Nanobody variants against the ribosomal protein bS6c

The target is small ribosomal subunit protein bS6c from Cyanophora: MQVITLQKPSKKITYRTTYILKPSLTEEEITKEIEDYQKLLIDNGAEDIIIENTGKCRLAYLINKQNDGIYFQITYRGANTLVNILQRRMRLSINTLRYQTFKV

The starting nanobody, numbered sequentially along its chain: EVQLAESGGGLVEPGGSLRLSCAASGRISNILNVGWGRQAPGKQRELVATIYSAGATTYVDSVKGRFTISRDNAKNTVYLQMNSLKPEDTAVYYCNAQYISSGGGVENSWGQGTQVTVSS

Backbone model:
């Protein structure tokens, strides 16, 4: 018999996480890192995932005045818990130098 | 970089089916996702289906349950199976890929398009 749990639907909100990867990564290493973030989000119920290269100038103003790295933006829709899940993975990644998340 | 070649378009009656194919070549190891966009006469191009490198798929509401995107990794080919076609599905269909290019940026590649016409 399956355990029945009562769960209220979470409001889904669009978030945008801007992050910086080490400049020394190869294209294949960059691809793998992004695939891992994409998979993490998908596995945790994210929708509408969009990945963009956001250009150095805009990220420098939003994150800090120094920008040594490769700048990415991932936009995703889901429960607010997704932000914590993604940011914890980024915090533990040796390849992700900085990250910041905004509600869209 | 990444080159995309579509095929499989044509003329079909309402309720019919077509399968579109998109063969990718070039720097294919760095593809993040492949999808299909369409542009009807007088309308903006819209992305209707996407398959991500991790295997998940997304669809716009107007095609859910009728269109299925799938991938054959051995052939580097993505398919769009279109069932229960309607006249409003008439458009040029374009394959799209997002990938990590030389230098580490995200780039988009679009194919040349294949015409799908649904009419009685």
């Amino acid at each position: 018999m399956q355990v029945i749990t009562l769960q209220k639907p979470s409001k889904k909100i669009t978030y945008r996480t801007t992050y910086i990867l080490k400049p020394s990564l190869t294209e294949e290493e960059i691809t793998k890192e992004i695939e891992d973030y994409q998979k993490l989000l998908i596995d945790n119920g994210a929708e509408d995932i969009i990945i963009e290269n956001t250009g150095k100038c805009r990220l420098a103003y939003l994150i800090n005045k120094q920008n040594d790295g490769i700048y990415f933006q991932i936009t995703y829709r889901g429960a607010n818990t997704l932000v914590n899940i993604l940011q914890r993975r980024m915090r533990l990644s040796i390849n992700t130098l900085r990250y910041q998340t905004f509600k869209v | 970089e990444v080159q995309l070649a579509e095929s499989g378009g044509g003329l079909v009656e309402p309720g019919g089916s077509l399968r579109l194919s998109c063969a990718a070549s070039g720097r294919i190891s760095n593809i993040l996702n492949v999808g299909w966009g369409r542009q009807a006469p007088g309308k903006q191009r819209e992305l209707v289906a996407t398959i991500y490198s991790a295997g998940a798929t997304t669809y716009v509401d107007s095609v859910k349950g009728r269109f299925t995107i799938s991938r054959d990794n051995a052939k580097n080919t993505v398919y769009l199976q279109m069932n229960s076609l309607k006249p409003e599905d008439t458009a040029v269909y374009y394959c799209n890929a997002q990938y990590i290019s030389s230098g580490g940026g995200v780039e988009n590649s679009w194919g040349q398009g294949t015409q799908v016409t649904v009419s009685s």

All structures and binding changes described here are computed predictions, not experimental observations.

1. How would you categorise G104D: affinity-enhancing, affinity-reducing or affinity-neutral? Prediction: strongly affinity-reducing relative to the template, meaning the best design so far, here the starting nanobody. G104, in the binder's CDR3, only grazes target E27, I30, N53, I70 and F72. With aspartate, no reliable complex emerges. A negative charge probably sits badly beside a glutamate and several hydrophobic side chains.

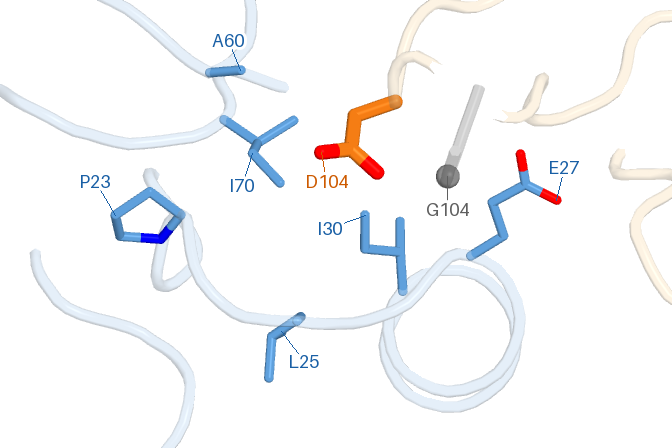
G104D near target E27, I30 and I70, with the old side chain in gray, the new one in orange and target residues in blue. Only one of the repeated predictions is pictured each time, with dashes for its possible hydrogen bonds; the text goes by what most predictions agree on, which may be fewer bonds.

2. Is A56P expected to increase the binder's affinity for the target? Prediction: no; essentially no change is expected. In CDR2, proline rests against target I42 just as alanine does, so either small nonpolar residue seems to suit this spot. Binder V106 also picks up target I51, without evident benefit. The template keeps alanine.

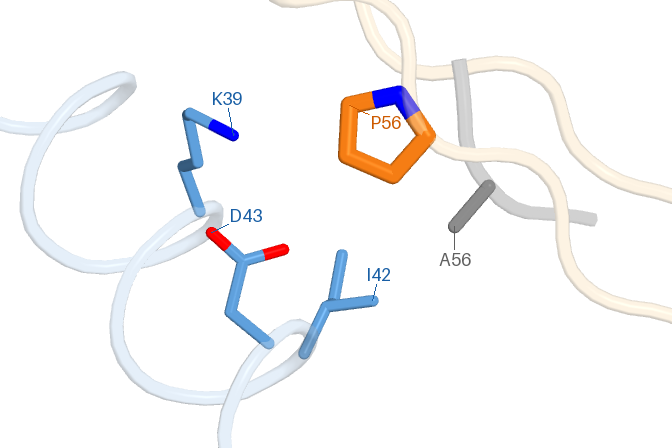
A56P with target K39, I42 and D43.

3. What is your best estimate: does I100T strengthen, weaken or preserve binding? Prediction: it weakens binding greatly. The binder's I100, in CDR3, nestles against target E27, I30, T31 and F72. Threonine is also branched, but shorter and more polar, and likely covers this largely hydrophobic patch poorly. The variant finds no convincing placement.

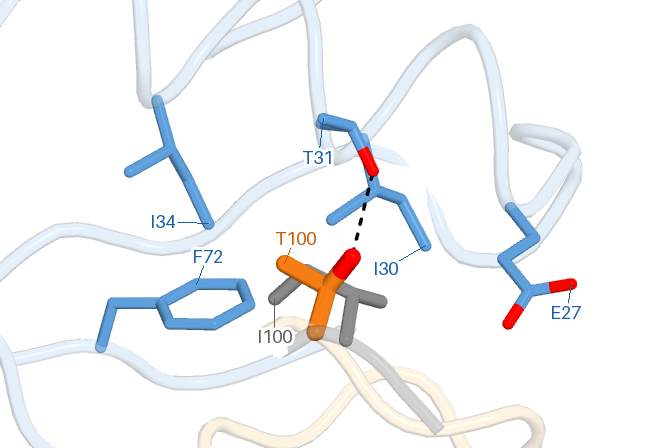
I100T with target E27, I30, T31 and F72.

4. With Y52W/S53Q, is modelled binding tightened or loosened? Prediction: loosened. In the binder's CDR2, Y52 lies against target Q38 and I42 and hydrogen-bonds to the backbone of I49, while S53 hydrogen-bonds to target E35. Both replacements are larger and may crowd the target's helix, but the variant's position is uncertain and neither can be blamed individually.

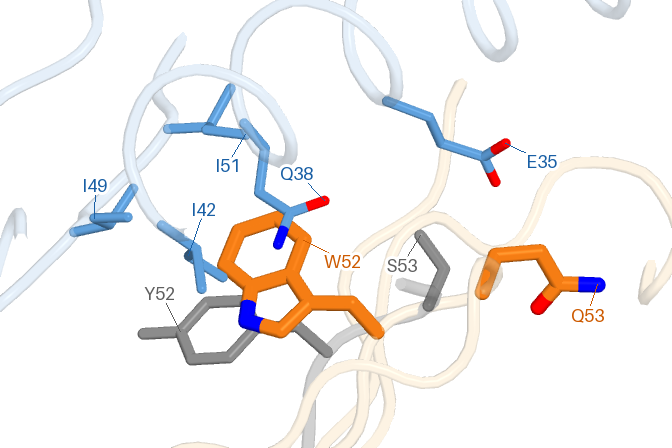
Y52W/S53Q with target E35, Q38, I42 and I49.

5. Weaker or stronger: the binder with S29D/G104M? Prediction: weaker. Binder S29, in CDR1, skims target E28 and T31, and G104 is likewise only lightly engaged. The variant has no well-defined binding mode. Aspartate might be repelled by target E28, or methionine might fit poorly; the pair cannot tell us which.

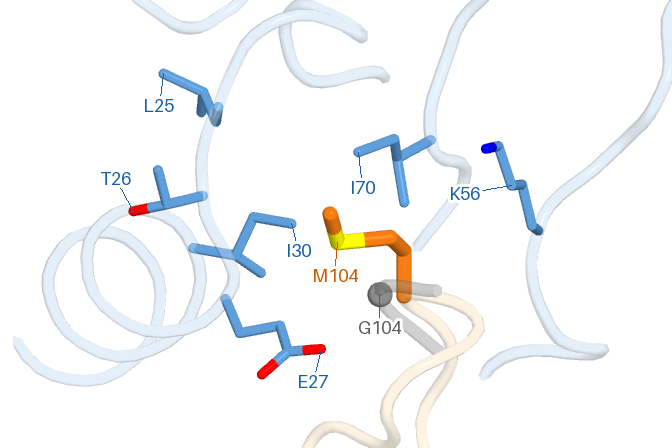
The G104M replacement with target L25, E27, I30 and I70.

6. Is G103H affinity-enhancing, affinity-reducing or affinity-neutral? Prediction: affinity-reducing. The binder's G103 hydrogen-bonds to target E27 through its backbone, and with histidine the complex is no longer clearly defined. Glycine can adopt backbone angles that other residues resist, which may be what lets CDR3 make this bond.

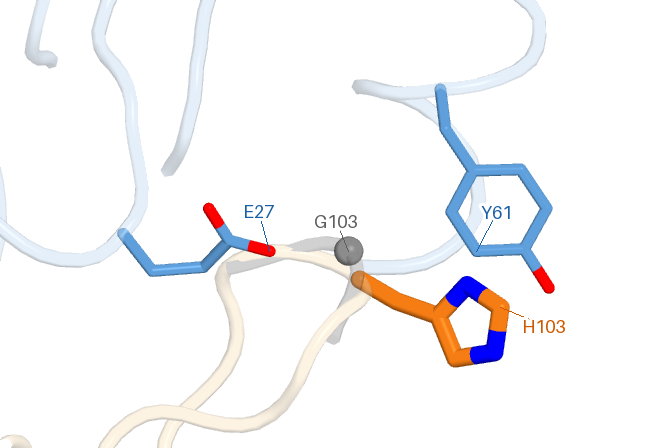
G103H with target E27 and Y61.

7. Is S101L expected to increase affinity? Prediction: no; a large decrease is expected. Binder S101, in CDR3, has only a glancing contact with target E27, yet the leucine variant cannot be placed with confidence. So slight a contact does not explain the loss, which might instead reflect a change in loop shape.

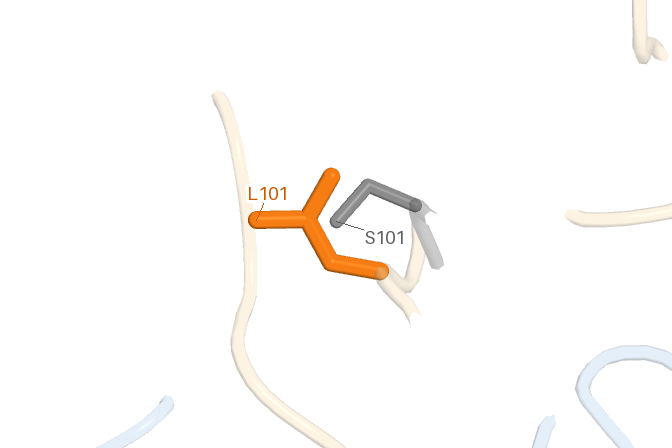
S101L laid onto the template's pose, with no target residue close enough to be drawn.

8. Would you estimate that R27Y strengthens, weakens or preserves binding? Prediction: it weakens binding. The binder's R27, in CDR1, just brushes the target's E27, and tyrosine leaves the binding mode unresolved. Opposite charges attract even without close packing, so removing a positive charge near this acidic helix is a plausible cause.

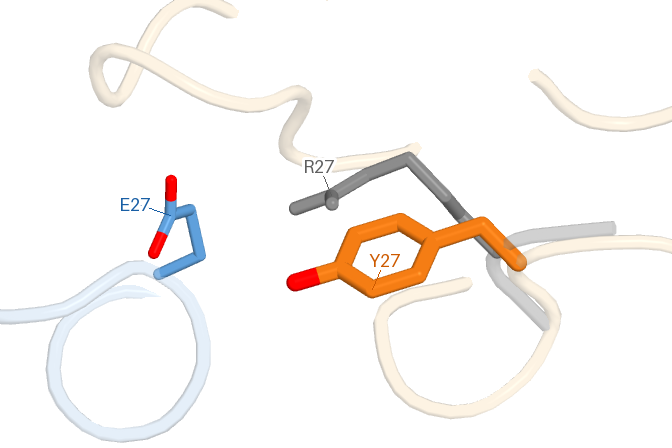
R27Y with target E27.

9. Does L32V tighten or loosen modelled binding? Prediction: it loosens binding. Binder L32 extends from CDR1 to target T31 and I34. Valine is hydrophobic too, but one carbon shorter, and may fail to reach the helix surface. No dependable arrangement is found for it.

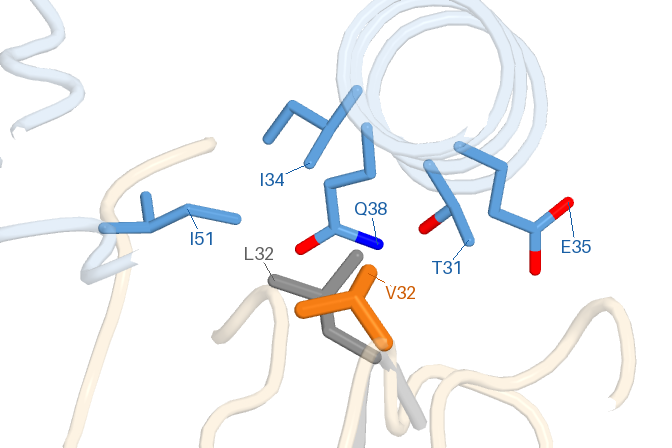
L32V with target T31, I34 and E35.

10. Weaker or stronger: the binder with G105H? Prediction: stronger. Glycine and histidine at this CDR3 position both make only marginal contact with target N53, so direct contacts do not account for the gain. Replacing a glycine may steady a flexible loop. G105H is carried into the template.

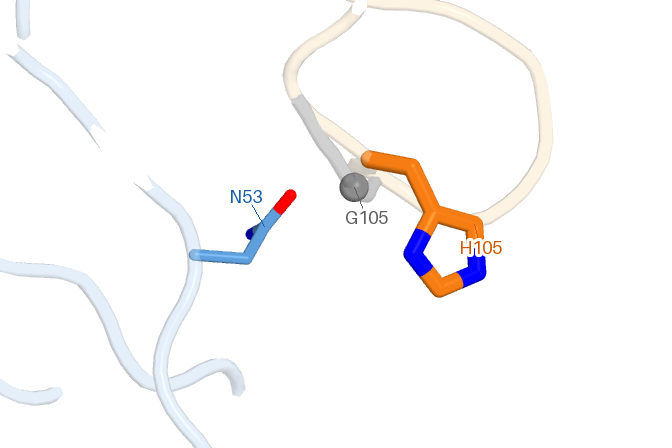
G105H with target N53.

11. How would you categorise the effect of V106L on affinity? Prediction: affinity-reducing. In the template's CDR3, V106 lies along target strand residues I51, E52 and N53, touches F72, and makes a backbone hydrogen bond to N53. Leucine keeps the strand contacts but loses F72, which binder I100 takes up, and binder G104 loses its backbone bond to target N53. Valine's compact, strand-favoring shape apparently fits better.

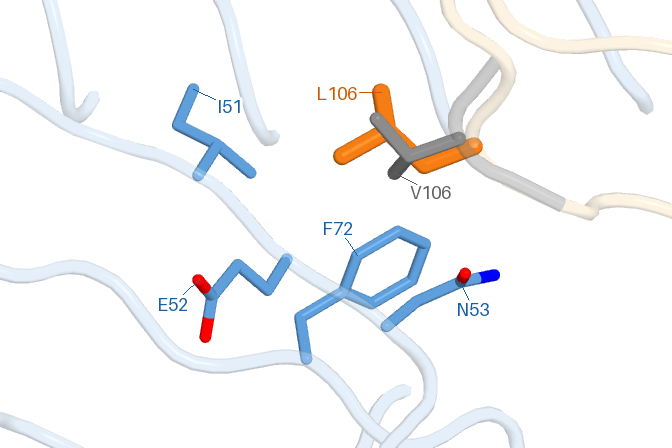
V106L with target I51, E52, N53 and F72.

12. Is G104R expected to increase affinity? Prediction: yes, a large increase is expected. In place of glycine's backbone bond to target N53, arginine hydrogen-bonds to the backbone of target loop residues P23 and L25 and leans on I30 and I70. Binder N30 also shifts its hydrogen bond from target E27 to T31. Arginine's long stem can cover hydrophobic surface while its tip donates bonds to backbone carbonyls, a combination that aspartate and methionine lack and the likely source of the gain. G104R joins the template.

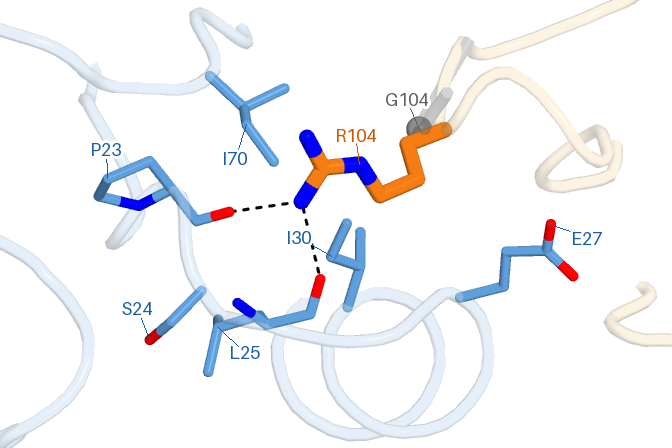
G104R with target P23, L25, I30 and I70.

13. By your estimate, does N30F strengthen, weaken or preserve binding? Prediction: it weakens binding. Binder N30, in CDR1, touches target E27 and hydrogen-bonds to T31. Phenylalanine contacts target T31 and E35 but cannot make that bond. Binder R27 loses the salt bridge it has by now formed with target E27, and binder L32 and A56 lose touch with target T31 and I42, respectively. New contacts with target I49 and I50 apparently do not compensate.

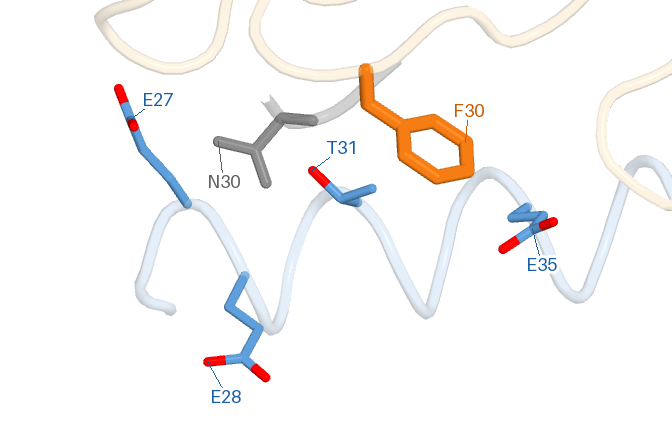
N30F with target E27, T31 and E35.

14. With I100S, is modelled binding tightened or loosened? Prediction: greatly loosened. The template's I100 covers target E27, I30 and T31, whereas the serine variant settles into no credible complex. As with threonine, a smaller, polar side chain probably leaves this patch unfilled.

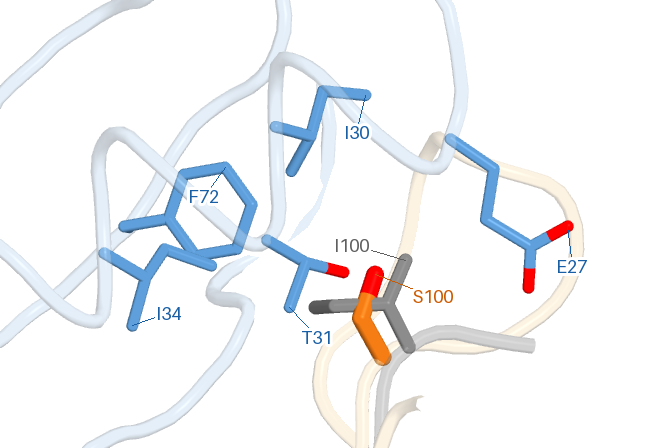
I100S with target E27, I30 and T31.

15. Weaker or stronger: the binder with I100L? Prediction: much weaker. Leucine keeps target E27 and I30 and reaches F72, but gives up T31, and binder N30 loses its hold on target E27 and T31. Since leucine matches isoleucine in size and is similarly hydrophobic, this position seems to depend on shape as well.

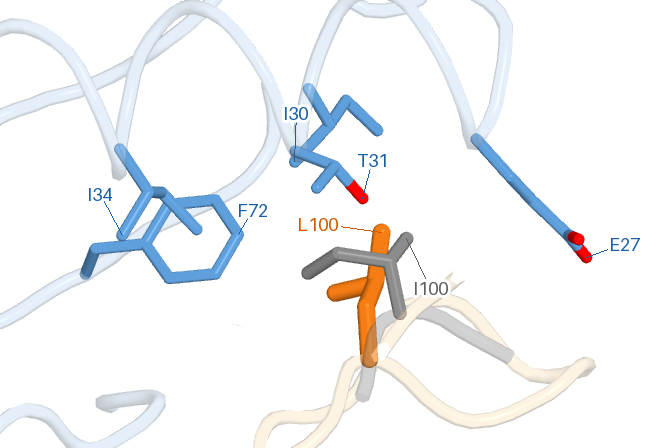
I100L with target E27, I30, T31 and F72.

16. Is N30K/Y52G affinity-enhancing, affinity-reducing or affinity-neutral? Prediction: strongly affinity-reducing. Lysine displaces the binder asparagine that bonds to target T31, and glycine removes the ring that covers target Q38 and I42. The variant yields no trustworthy structure of the complex. Either change could be costly, and their shares cannot be separated.

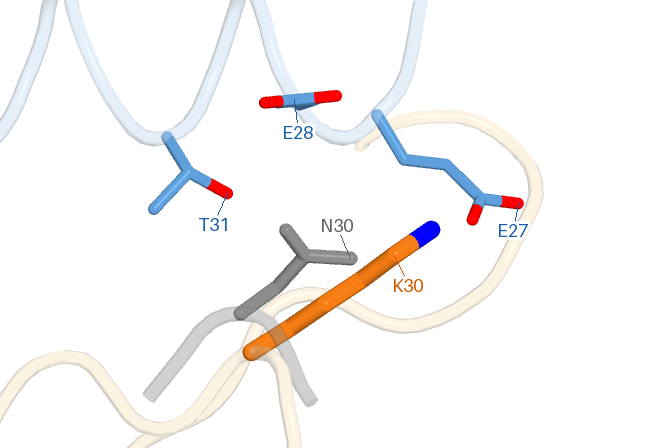
The N30K replacement laid onto the template's pose, with target E27, E28 and T31.

17. Is A56P/Q98V expected to increase affinity? Prediction: yes, an increase is expected. Proline preserves the contact with target I42. In CDR3, valine gives up Q98's hydrogen bond to the backbone of target I51 and makes no lasting contact, while binder R104 gains contact with target E27. These changes do not clearly explain the improvement. A56P alone was neutral, but on an earlier template, so the credit stays with the pair. Both replacements are carried forward.

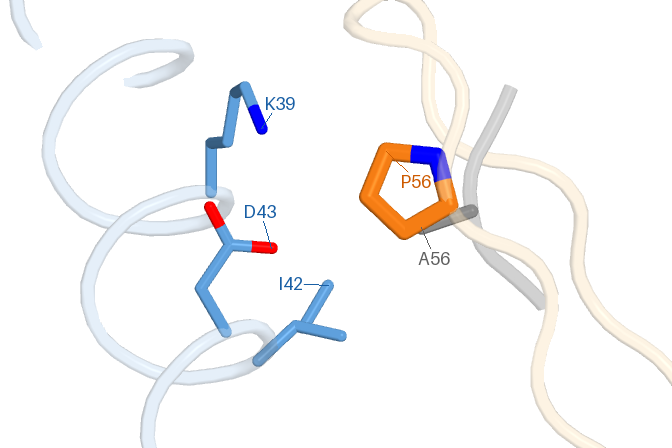
The A56P replacement with target K39, I42 and D43.

18. What is your estimate for N30Y: is binding strengthened, weakened or preserved? Prediction: weakened. Tyrosine lies against target E27 and E28, abandoning asparagine's hydrogen bond to T31, and binder S53 no longer packs against target E35. As with phenylalanine, a large ring seems a poor substitute for a small polar group here.

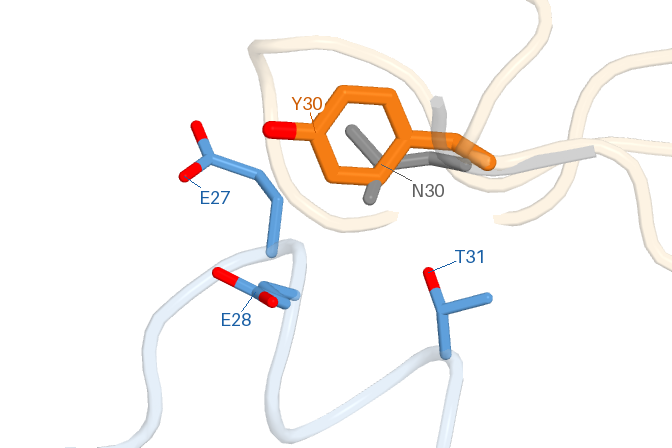
N30Y with target E27, E28 and T31.

19. With I31L, is modelled binding tightened or loosened? Prediction: loosened. At this CDR1 position, isoleucine and leucine alike scarcely reach target T31 and E35, so the contacts offer no explanation. The altered branching may affect how the loop presents binder N30 and L32.

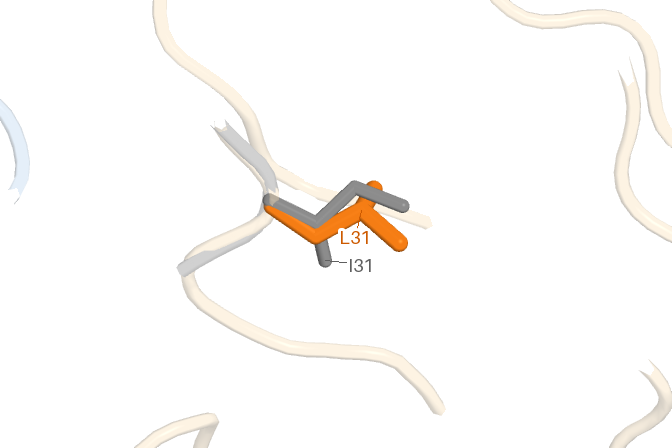
I31L, with no target residue close enough to be drawn.

The best design overall is the last template, A56P/Q98V/G104R/G105H, which has a confidently modelled interface and is predicted to bind far better than the starting nanobody: EVQLAESGGGLVEPGGSLRLSCAASGRISNILNVGWGRQAPGKQRELVATIYSAGPTTYVDSVKGRFTISRDNAKNTVYLQMNSLKPEDTAVYYCNAVYISSGRHVENSWGQGTQVTVSS

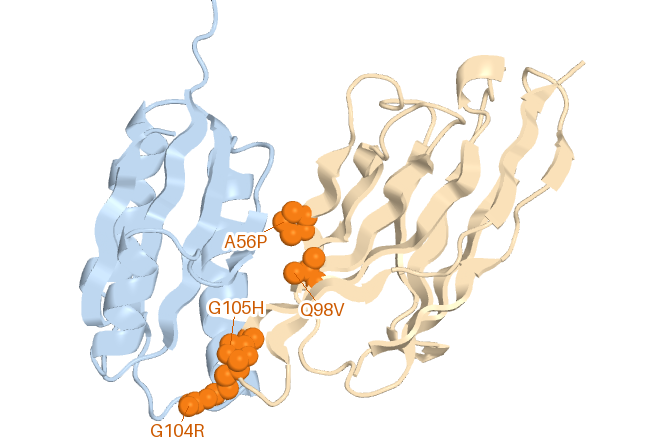
The final complex, with the target in pale blue, the binder in pale orange and the side chains that differ from the start as orange spheres.

What does this target want from a binder? The predictions favor an interface carried largely by CDR3: isoleucine at binder position 100 against target E27, I30 and T31; arginine at 104, spanning target I30 and I70 to bond with the backbone of P23 and L25; and valine at 106 along target I51 to N53 and against F72. They also favor histidine at binder position 105, which rests on target N53 in the final model, and the P56/V98 pair, though for less clear reasons.

Along the target's helix, they favor a small hydrogen-bonding residue at binder position 30 for target T31, and leucine at 32 for target T31 and I34. Binder Y52 on target Q38 and I42, and binder S53 bonded to target E35, appear worth keeping, although neither is tested alone. Binder R27, S101 and G103 each fare better than the replacement tried.

The predictions disfavor aspartate at binder position 104, aromatic rings at 30 and smaller polar residues at 100. They also caution against assuming that similar hydrophobic residues are interchangeable: I31L, L32V, I100L and V106L all reduce computed affinity.